# A nanobody against a PIN domain protein

The surface this nanobody covers is built mainly from two helical stretches of its target, a PIN domain-containing protein from Verrucomicrobiota. One offers alanines and leucines; the other carries charged side chains and runs into a loop beside a strand.

Target sequence: MATYLADTNLLLRLADPASPQHPIATQALAGLLARSDEVYLTPQNFIEFWAVATRPVNANGFGWTSERTAKEVAELQERFPLLPDSPEIFTRWQELVKQLPIHGKRVHDARLVAVSQAHAMEHLITFNTSDFVAFGSVVSLIDPHSLVNAPGE

Starting nanobody: QVQLQESGGGLVQAGGSLRLSCAASGNIRHIIWQGWYRQAPGKERELVAGITFFGYELYADSVKGRFTISRDNAKNTVYLQMNSLKPEDTAVYYCAVILGRRTRPGRYSTYWGQGTQVTVSS

Here is the predicted structure of the unmutated complex.
């Protein structure tokens, strides 16, 4: 039984049947559930999910209404446990961005790593492991593709 | 506060079929996973088949093409149709349900049935 913090892109692929990565996301999550592994979310996931879901399709969003987005977010909240924000997360984030050359949008990735540290998550599951390579010594990164060829035994 | 009742097990000849049912009762909300597992004497419990809340079906390699999972959400019931049964399918079959909505902070809630015996004679 292992614990995973999800990057938002896992949730986005689960919510988007048209994505080429949707089958991978669904199979990876099924494998985790079959082994009784636990997948956790954080408030950052929901904020980022909402931003993409309500963005126009021509700007790489889902084009959803706020009403639809609220329903989908509520479904995620009812199914996945939430790791709350805390003052420790900000302190850990500051240490990460001071120690590493973190720029631009990568500061948001650093925050997710800080959440993982503060809540002692064993793994971070993301389609974008390359965005997290600077954090490899402080977080165990799992690509959903690596789970597809190892079904629940 | 959630109870799972398996039924449909029994003795069957090799090549035969059985249909297992797992009815969930109690405070059931927000199921994220429903699965069938089996345990033969002297072996560890193993996944047979399962289905996620978004409908993805996962099967153990040993049962693909022979077993089919299905569910009736109105009855909170999951089924396992087992065809072309083999003696190596002999085991106690357990259903399991994972509820995402936790009755305790920070945890999934996993519930297990008591099991139903399936015996396949040659």

All structures and effects described here are computed, not measured. Residues are numbered sequentially along each chain, not by an antibody scheme. Each round makes two mutations in the working design, the best binder so far, and is judged against it.

## The nanobody loops around target Arg79

Round 1 puts glutamine in place of Phe53 and glutamate in place of Gly100. Predicted binding drops sharply. Phe53, in CDR2, lies against target Arg79 and Phe80, while Gly100, in CDR3, grazes target Glu78 and Arg79. The variant cannot be placed reliably, so there are no new contacts to explain the drop.

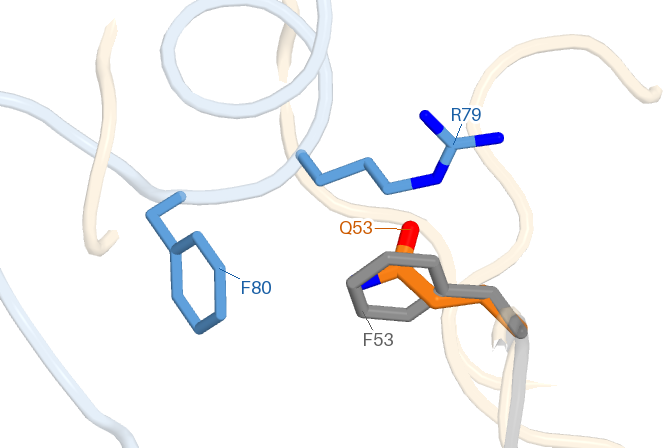
Glutamine in place of Phe53, overlaid on the earlier pose near target Arg79 and Phe80, with the old side chain gray, the new one orange and target residues blue. Here and below, any dashes link polar atoms that lie close in one sampled model; the discussion ignores those that don't recur across predictions.

Round 2 tries leucine in place of Phe53 and glutamine in place of Gly100. The computed verdict is a large loss. Leu53 keeps both of the ring's partners and Gln100 reaches target Arg79, but the pose shifts. Binder Trp33 leaves target Leu33 and Ala34, and binder Tyr37 loses its hydrogen bond to the Ala34 backbone. Either mutation could be responsible.

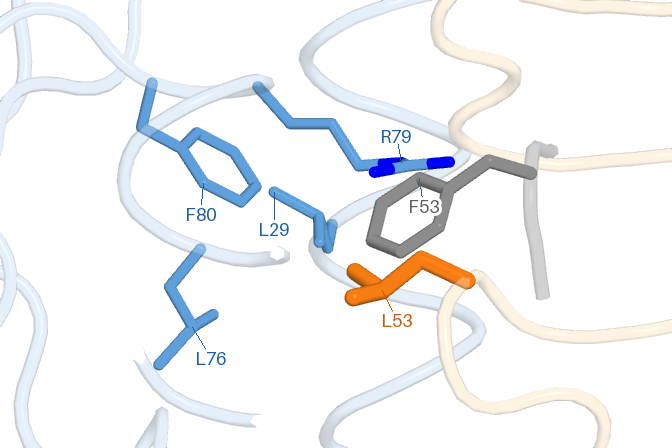
Leucine in place of Phe53, with target Leu29, Leu76, Arg79 and Phe80.

Round 3 pairs glutamine in place of Phe53 with valine in place of Arg102. This binder is expected to underperform the working design. Gln53 still meets target Arg79 but not Phe80, and Val102 loses the arginine's faint contact with target Pro81 and Leu82. An aromatic ring may suit position 53 because it can lie against both an arginine and another ring.

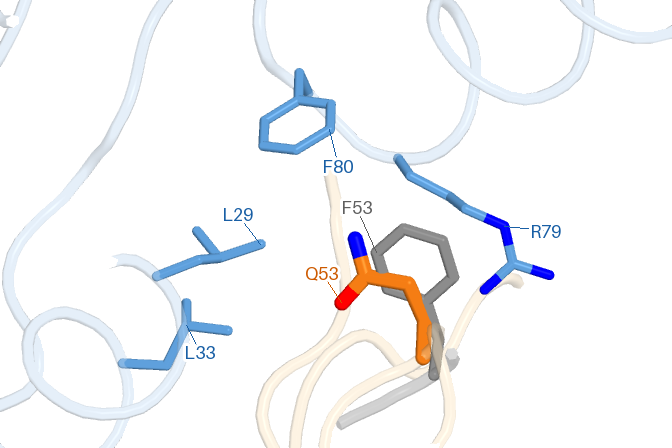
Glutamine in place of Phe53, with target Leu29, Leu33, Arg79 and Phe80.

## The leucine patch and the neighboring strand

Round 4 introduces valine in place of Ile32, in CDR1, and leucine in place of Phe54, in CDR2. Predicted affinity increases, and this becomes the working design. Val32 keeps target Arg79 but lets go of Leu33. Where Phe54 rested on target Leu14, Thr26 and Leu29, Leu54 only brushes the two leucines. Binder Tyr37 settles against target Ala34, while CDR3 loses hydrogen bonds to target Glu78 and Tyr40. Smaller side chains may ease the fit, but the contacts do not readily explain the gain.

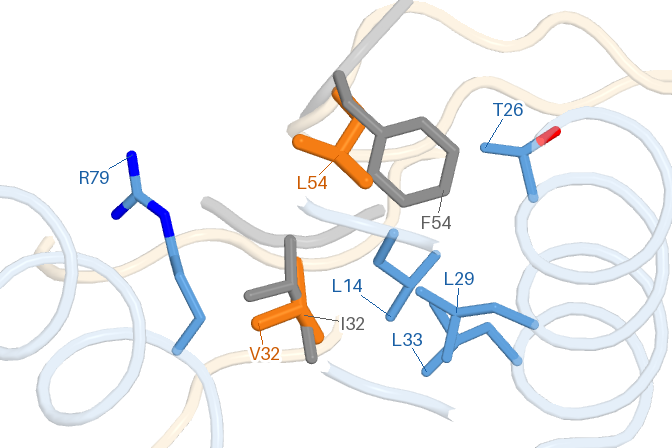
Leucine in place of Phe54 and valine in place of Ile32, with target Leu14, Thr26, Leu29, Leu33 and Arg79.

Round 5 uses isoleucine in place of Trp33 and phenylalanine in place of Tyr108. Modelled binding falls steeply. Trp33, in CDR1, spans target Ala30, Leu33 and Ala34; isoleucine reaches only Ala30. Tyr108, in CDR3, covers target Glu38, Val39, Tyr40 and Pro81 and hydrogen-bonds to the Val39 backbone. Phe108, which has no hydroxyl, meets Val39 and Phe80 without that bond, and the nanobody adopts a different pose. Both original rings plausibly act as anchors.

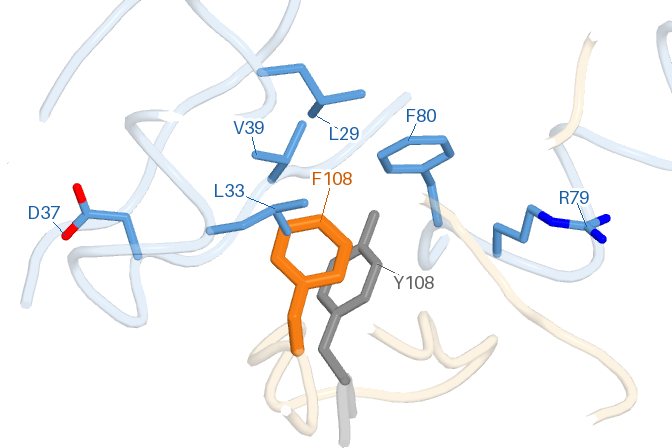
Phenylalanine in place of Tyr108, with the old binder overlaid on the new pose near target Val39, Arg79 and Phe80.

## The helix face around target Ala30

Round 6 brings glutamine in place of Tyr56 and leucine in place of Arg102. The prediction is essentially no change, so neither is kept. Gln56, in CDR2, retains the tyrosine's contacts with target Thr26, Gln27 and Ala30 and adds a hydrogen bond to Thr26. Leu102 gives up only a light touch on target Gln77 and Glu78. This partly polar stretch of helix appears not to require a ring.

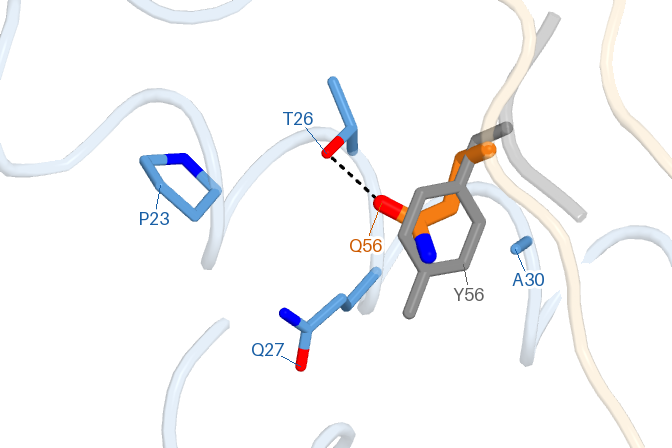
Glutamine in place of Tyr56, with target Pro23, Thr26, Gln27 and Ala30.

Round 7 places aspartate in place of Leu54 and glutamate in place of Tyr56. The binder is expected to fall far behind the working design. Glu56 keeps the tyrosine's partners, but Asp54 leaves target Leu14 and Leu29 and merely skims Thr26. Carboxylates are costly to strip of water, and neither finds a positive partner here, which may explain the loss.

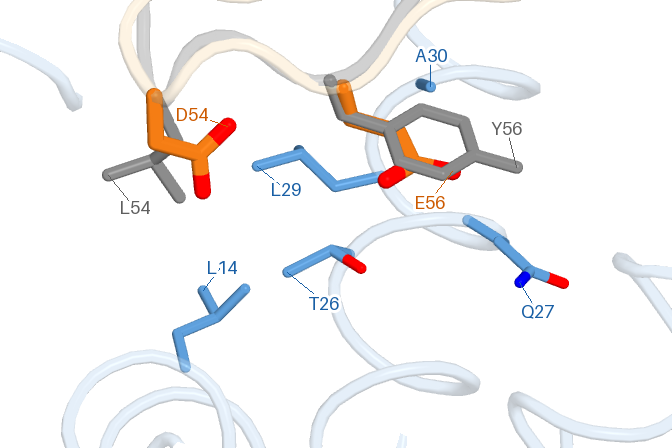
Glutamate in place of Tyr56 and aspartate in place of Leu54, with target Leu14, Thr26, Gln27, Leu29 and Ala30.

Round 8 tests isoleucine in place of Tyr56 and glutamate in place of Leu58. Computed affinity decreases greatly. Ile56 touches the same residues as the tyrosine, and Glu58 inherits the leucine's spot on target Ala30. However, binder Trp33 slips off Ala30 and Tyr37 no longer rests on target Ala34. A charge against an alanine methyl group is one likely cost, though the isoleucine may also contribute.

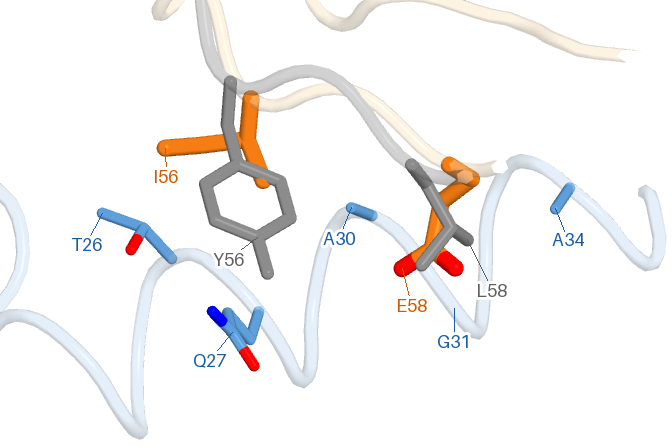
Isoleucine in place of Tyr56 and glutamate in place of Leu58, with target Thr26, Gln27, Ala30, Gly31 and Ala34.

Round 9 has tyrosine in place of Leu58 and valine in place of Pro105. Predicted binding goes down a long way. Tyr58 extends beyond target Ala30 to Gly31 and Ala34, while binder Tyr37 stops resting on Ala34. Val105, in CDR3, loses the proline's slight contact with target Leu82 and Pro84. The larger ring may crowd the helix, or the loop may miss the proline's rigidity.

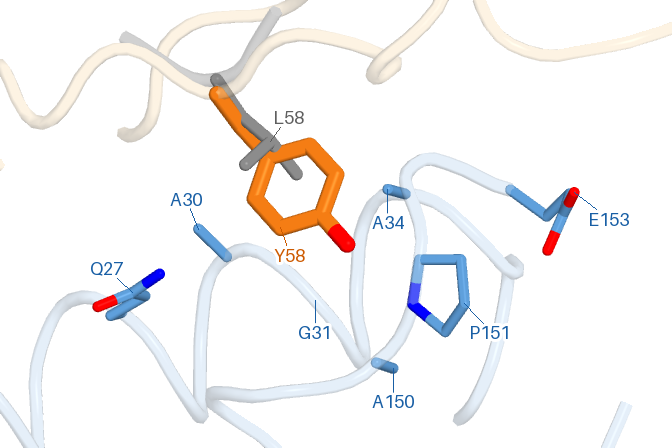
Tyrosine in place of Leu58, with target residues including Gln27, Ala30, Gly31 and Ala34.

Round 10 combines proline in place of Thr52 with phenylalanine in place of Tyr56. The modelled result is a heavy loss. Pro52 stays on target Ala30, but Phe56 holds none of the tyrosine's contacts steadily. Proline restricts the backbone and may distort CDR2, so the missing hydroxyl cannot be singled out.

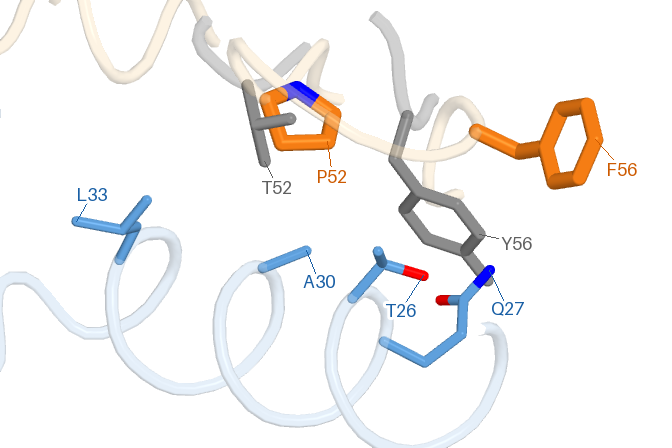
Phenylalanine in place of Tyr56 and proline in place of Thr52, with target Thr26, Gln27, Ala30 and Leu33.

## Between the two helices

Round 11 sets leucine in place of Ile31 and alanine in place of Val32. The variant is predicted to track the working design closely and is not adopted. Ile31 only grazes target Arg79, whereas the Leu31 backbone hydrogen-bonds to it. Ala32 trades the valine's firm contact with Arg79 for glancing ones with target Leu33 and Arg79, and binder Arg29 gains a salt bridge to target Glu78. These changes may offset each other.

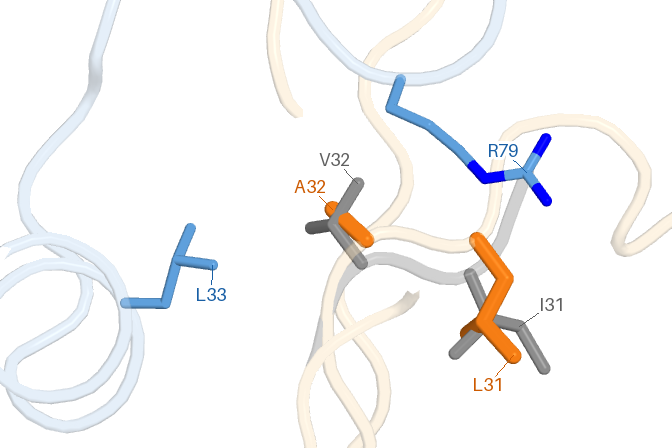
Alanine in place of Val32 and leucine in place of Ile31, with target Leu33 and Arg79.

Round 12 tries valine in place of Ile31 and aspartate in place of Phe53. Expected affinity decreases sharply. Val31 makes no lasting contact. Asp53 forms a salt bridge with target Arg79 but abandons Phe80. An exposed ion pair competes with water and probably cannot repay the loss of the ring.

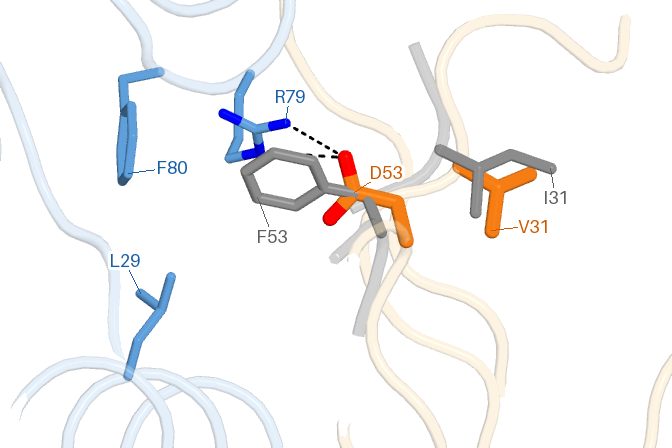
Aspartate in place of Phe53 and valine in place of Ile31, with target Leu29, Arg79 and Phe80.

Round 13 puts leucine in place of Thr52 and serine in place of Arg107. Computed binding stays about level, and the working design stands. Leu52 adds target Thr26 and Leu29 to the threonine's contact with Ala30. Ser107, like the arginine, only skirts target Tyr40 and Pro81. There seems to be room at position 52, with no evident reward for filling it.

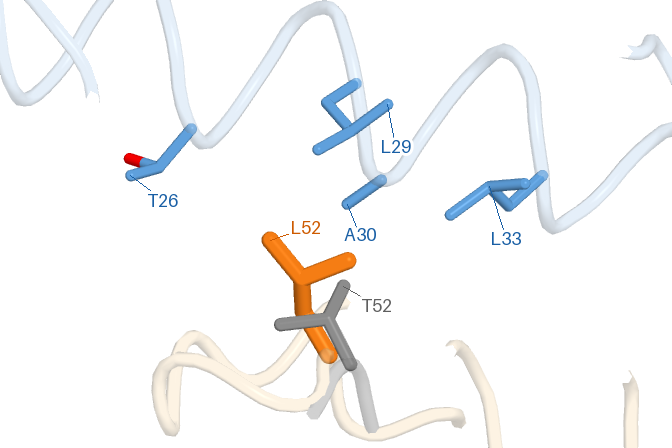
Leucine in place of Thr52, with target Thr26, Leu29, Ala30 and Leu33.

Round 14 introduces tryptophan in place of Val32 and isoleucine in place of Arg107. The forecast is no real change, so neither carries forward. Trp32 reaches beyond target Arg79 to Leu14, Leu29, Ala30, Leu33 and Phe80, and Ile107 moves onto target Glu38. The pose is different, so these contacts may replace the old fit more than add to it.

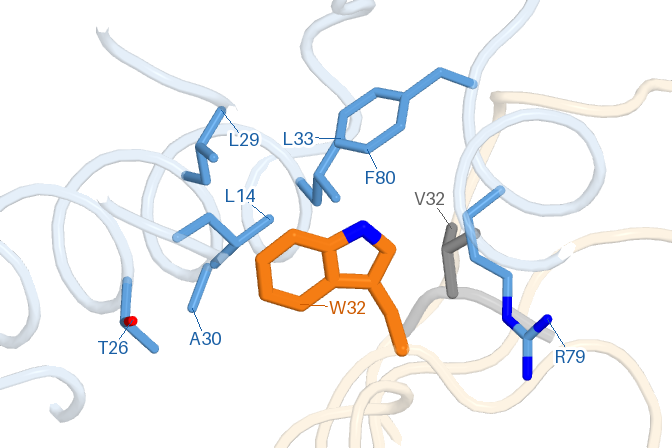
Tryptophan in place of Val32, with target residues including Leu14, Leu29, Leu33, Arg79 and Phe80.

Round 15 uses tryptophan in place of Phe53 and phenylalanine in place of Leu54. The binder is expected to roughly match the working design, which is retained. Trp53 keeps target Arg79 and Phe80 and adds Leu29. The restored Phe54 rests on target Thr26 and Leu29, where the leucine only skimmed Leu14 and Leu29. The result fits a preference for an aromatic at 53.

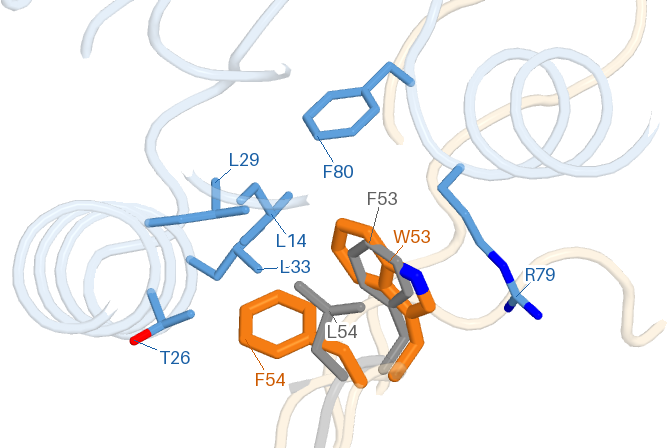
Tryptophan in place of Phe53 and phenylalanine in place of Leu54, with target residues including Thr26, Leu29, Arg79 and Phe80.

## The target from Arg79 to Leu82

Round 16 pairs aspartate in place of Ile31 with glutamine in place of Gly106. Predicted affinity rises, and both mutations join the working design. Asp31 hydrogen-bonds to target Arg79 through its backbone, as leucine did, and its negative charge may also suit that neighbor. Gly106, in CDR3, offered a backbone hydrogen bond to target Leu82; Gln106 also bonds to that backbone and lies along Pro81 and Leu82. Binder His30 gains contact with target Arg79, and Val32 with target Leu33. Either mutation could supply the gain.

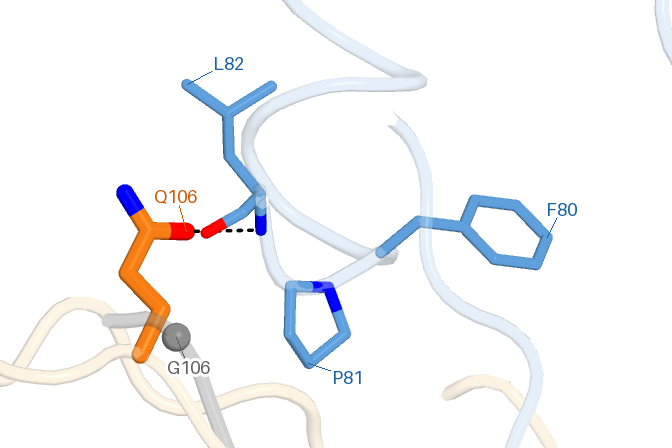
Glutamine in place of Gly106, with target Phe80, Pro81 and Leu82.

## The whole interface

The best design overall carries Val32 and Leu54 from round 4, and Asp31 and Gln106 from round 16. It is predicted to bind far better than the starting nanobody, with a confidently modelled interface.

Final nanobody: QVQLQESGGGLVQAGGSLRLSCAASGNIRHDVWQGWYRQAPGKERELVAGITFLGYELYADSVKGRFTISRDNAKNTVYLQMNSLKPEDTAVYYCAVILGRRTRPQRYSTYWGQGTQVTVSS

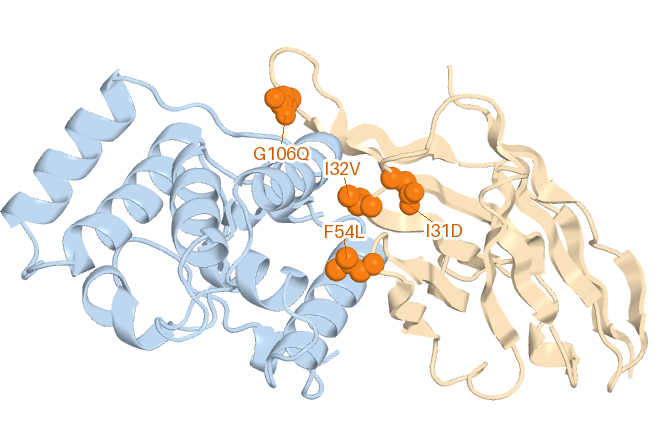
The final complex, with the target pale blue, the binder pale orange and side chains that differ from the start as orange spheres.

Because mutations come in pairs, preferences at single positions remain inferences. On the target helix bearing Ala30, Leu33 and Ala34, the predictions favor nonpolar cover from binder Trp33 and Leu58, with Tyr37 bonding to the backbone. Position 54 suits a hydrophobic residue, and 56 accepts tyrosine or glutamine.

At target Arg79 and Phe80, they favor an aromatic at binder position 53, with Val32 and Asp31 alongside; in the final model, binder His30 and Arg102 engage nearby Glu78. Along the target's strand and loop, they favor Tyr108 and Gln106, which combine close contact with hydrogen bonds to the target backbone.

The predictions argue against acidic residues at binder positions 53, 54, 56 and 58, proline at 52, tyrosine at 58, and replacing Trp33 and Tyr108 together. Extra bulk at 32, 52 or 53 adds contacts without a predicted gain in binding.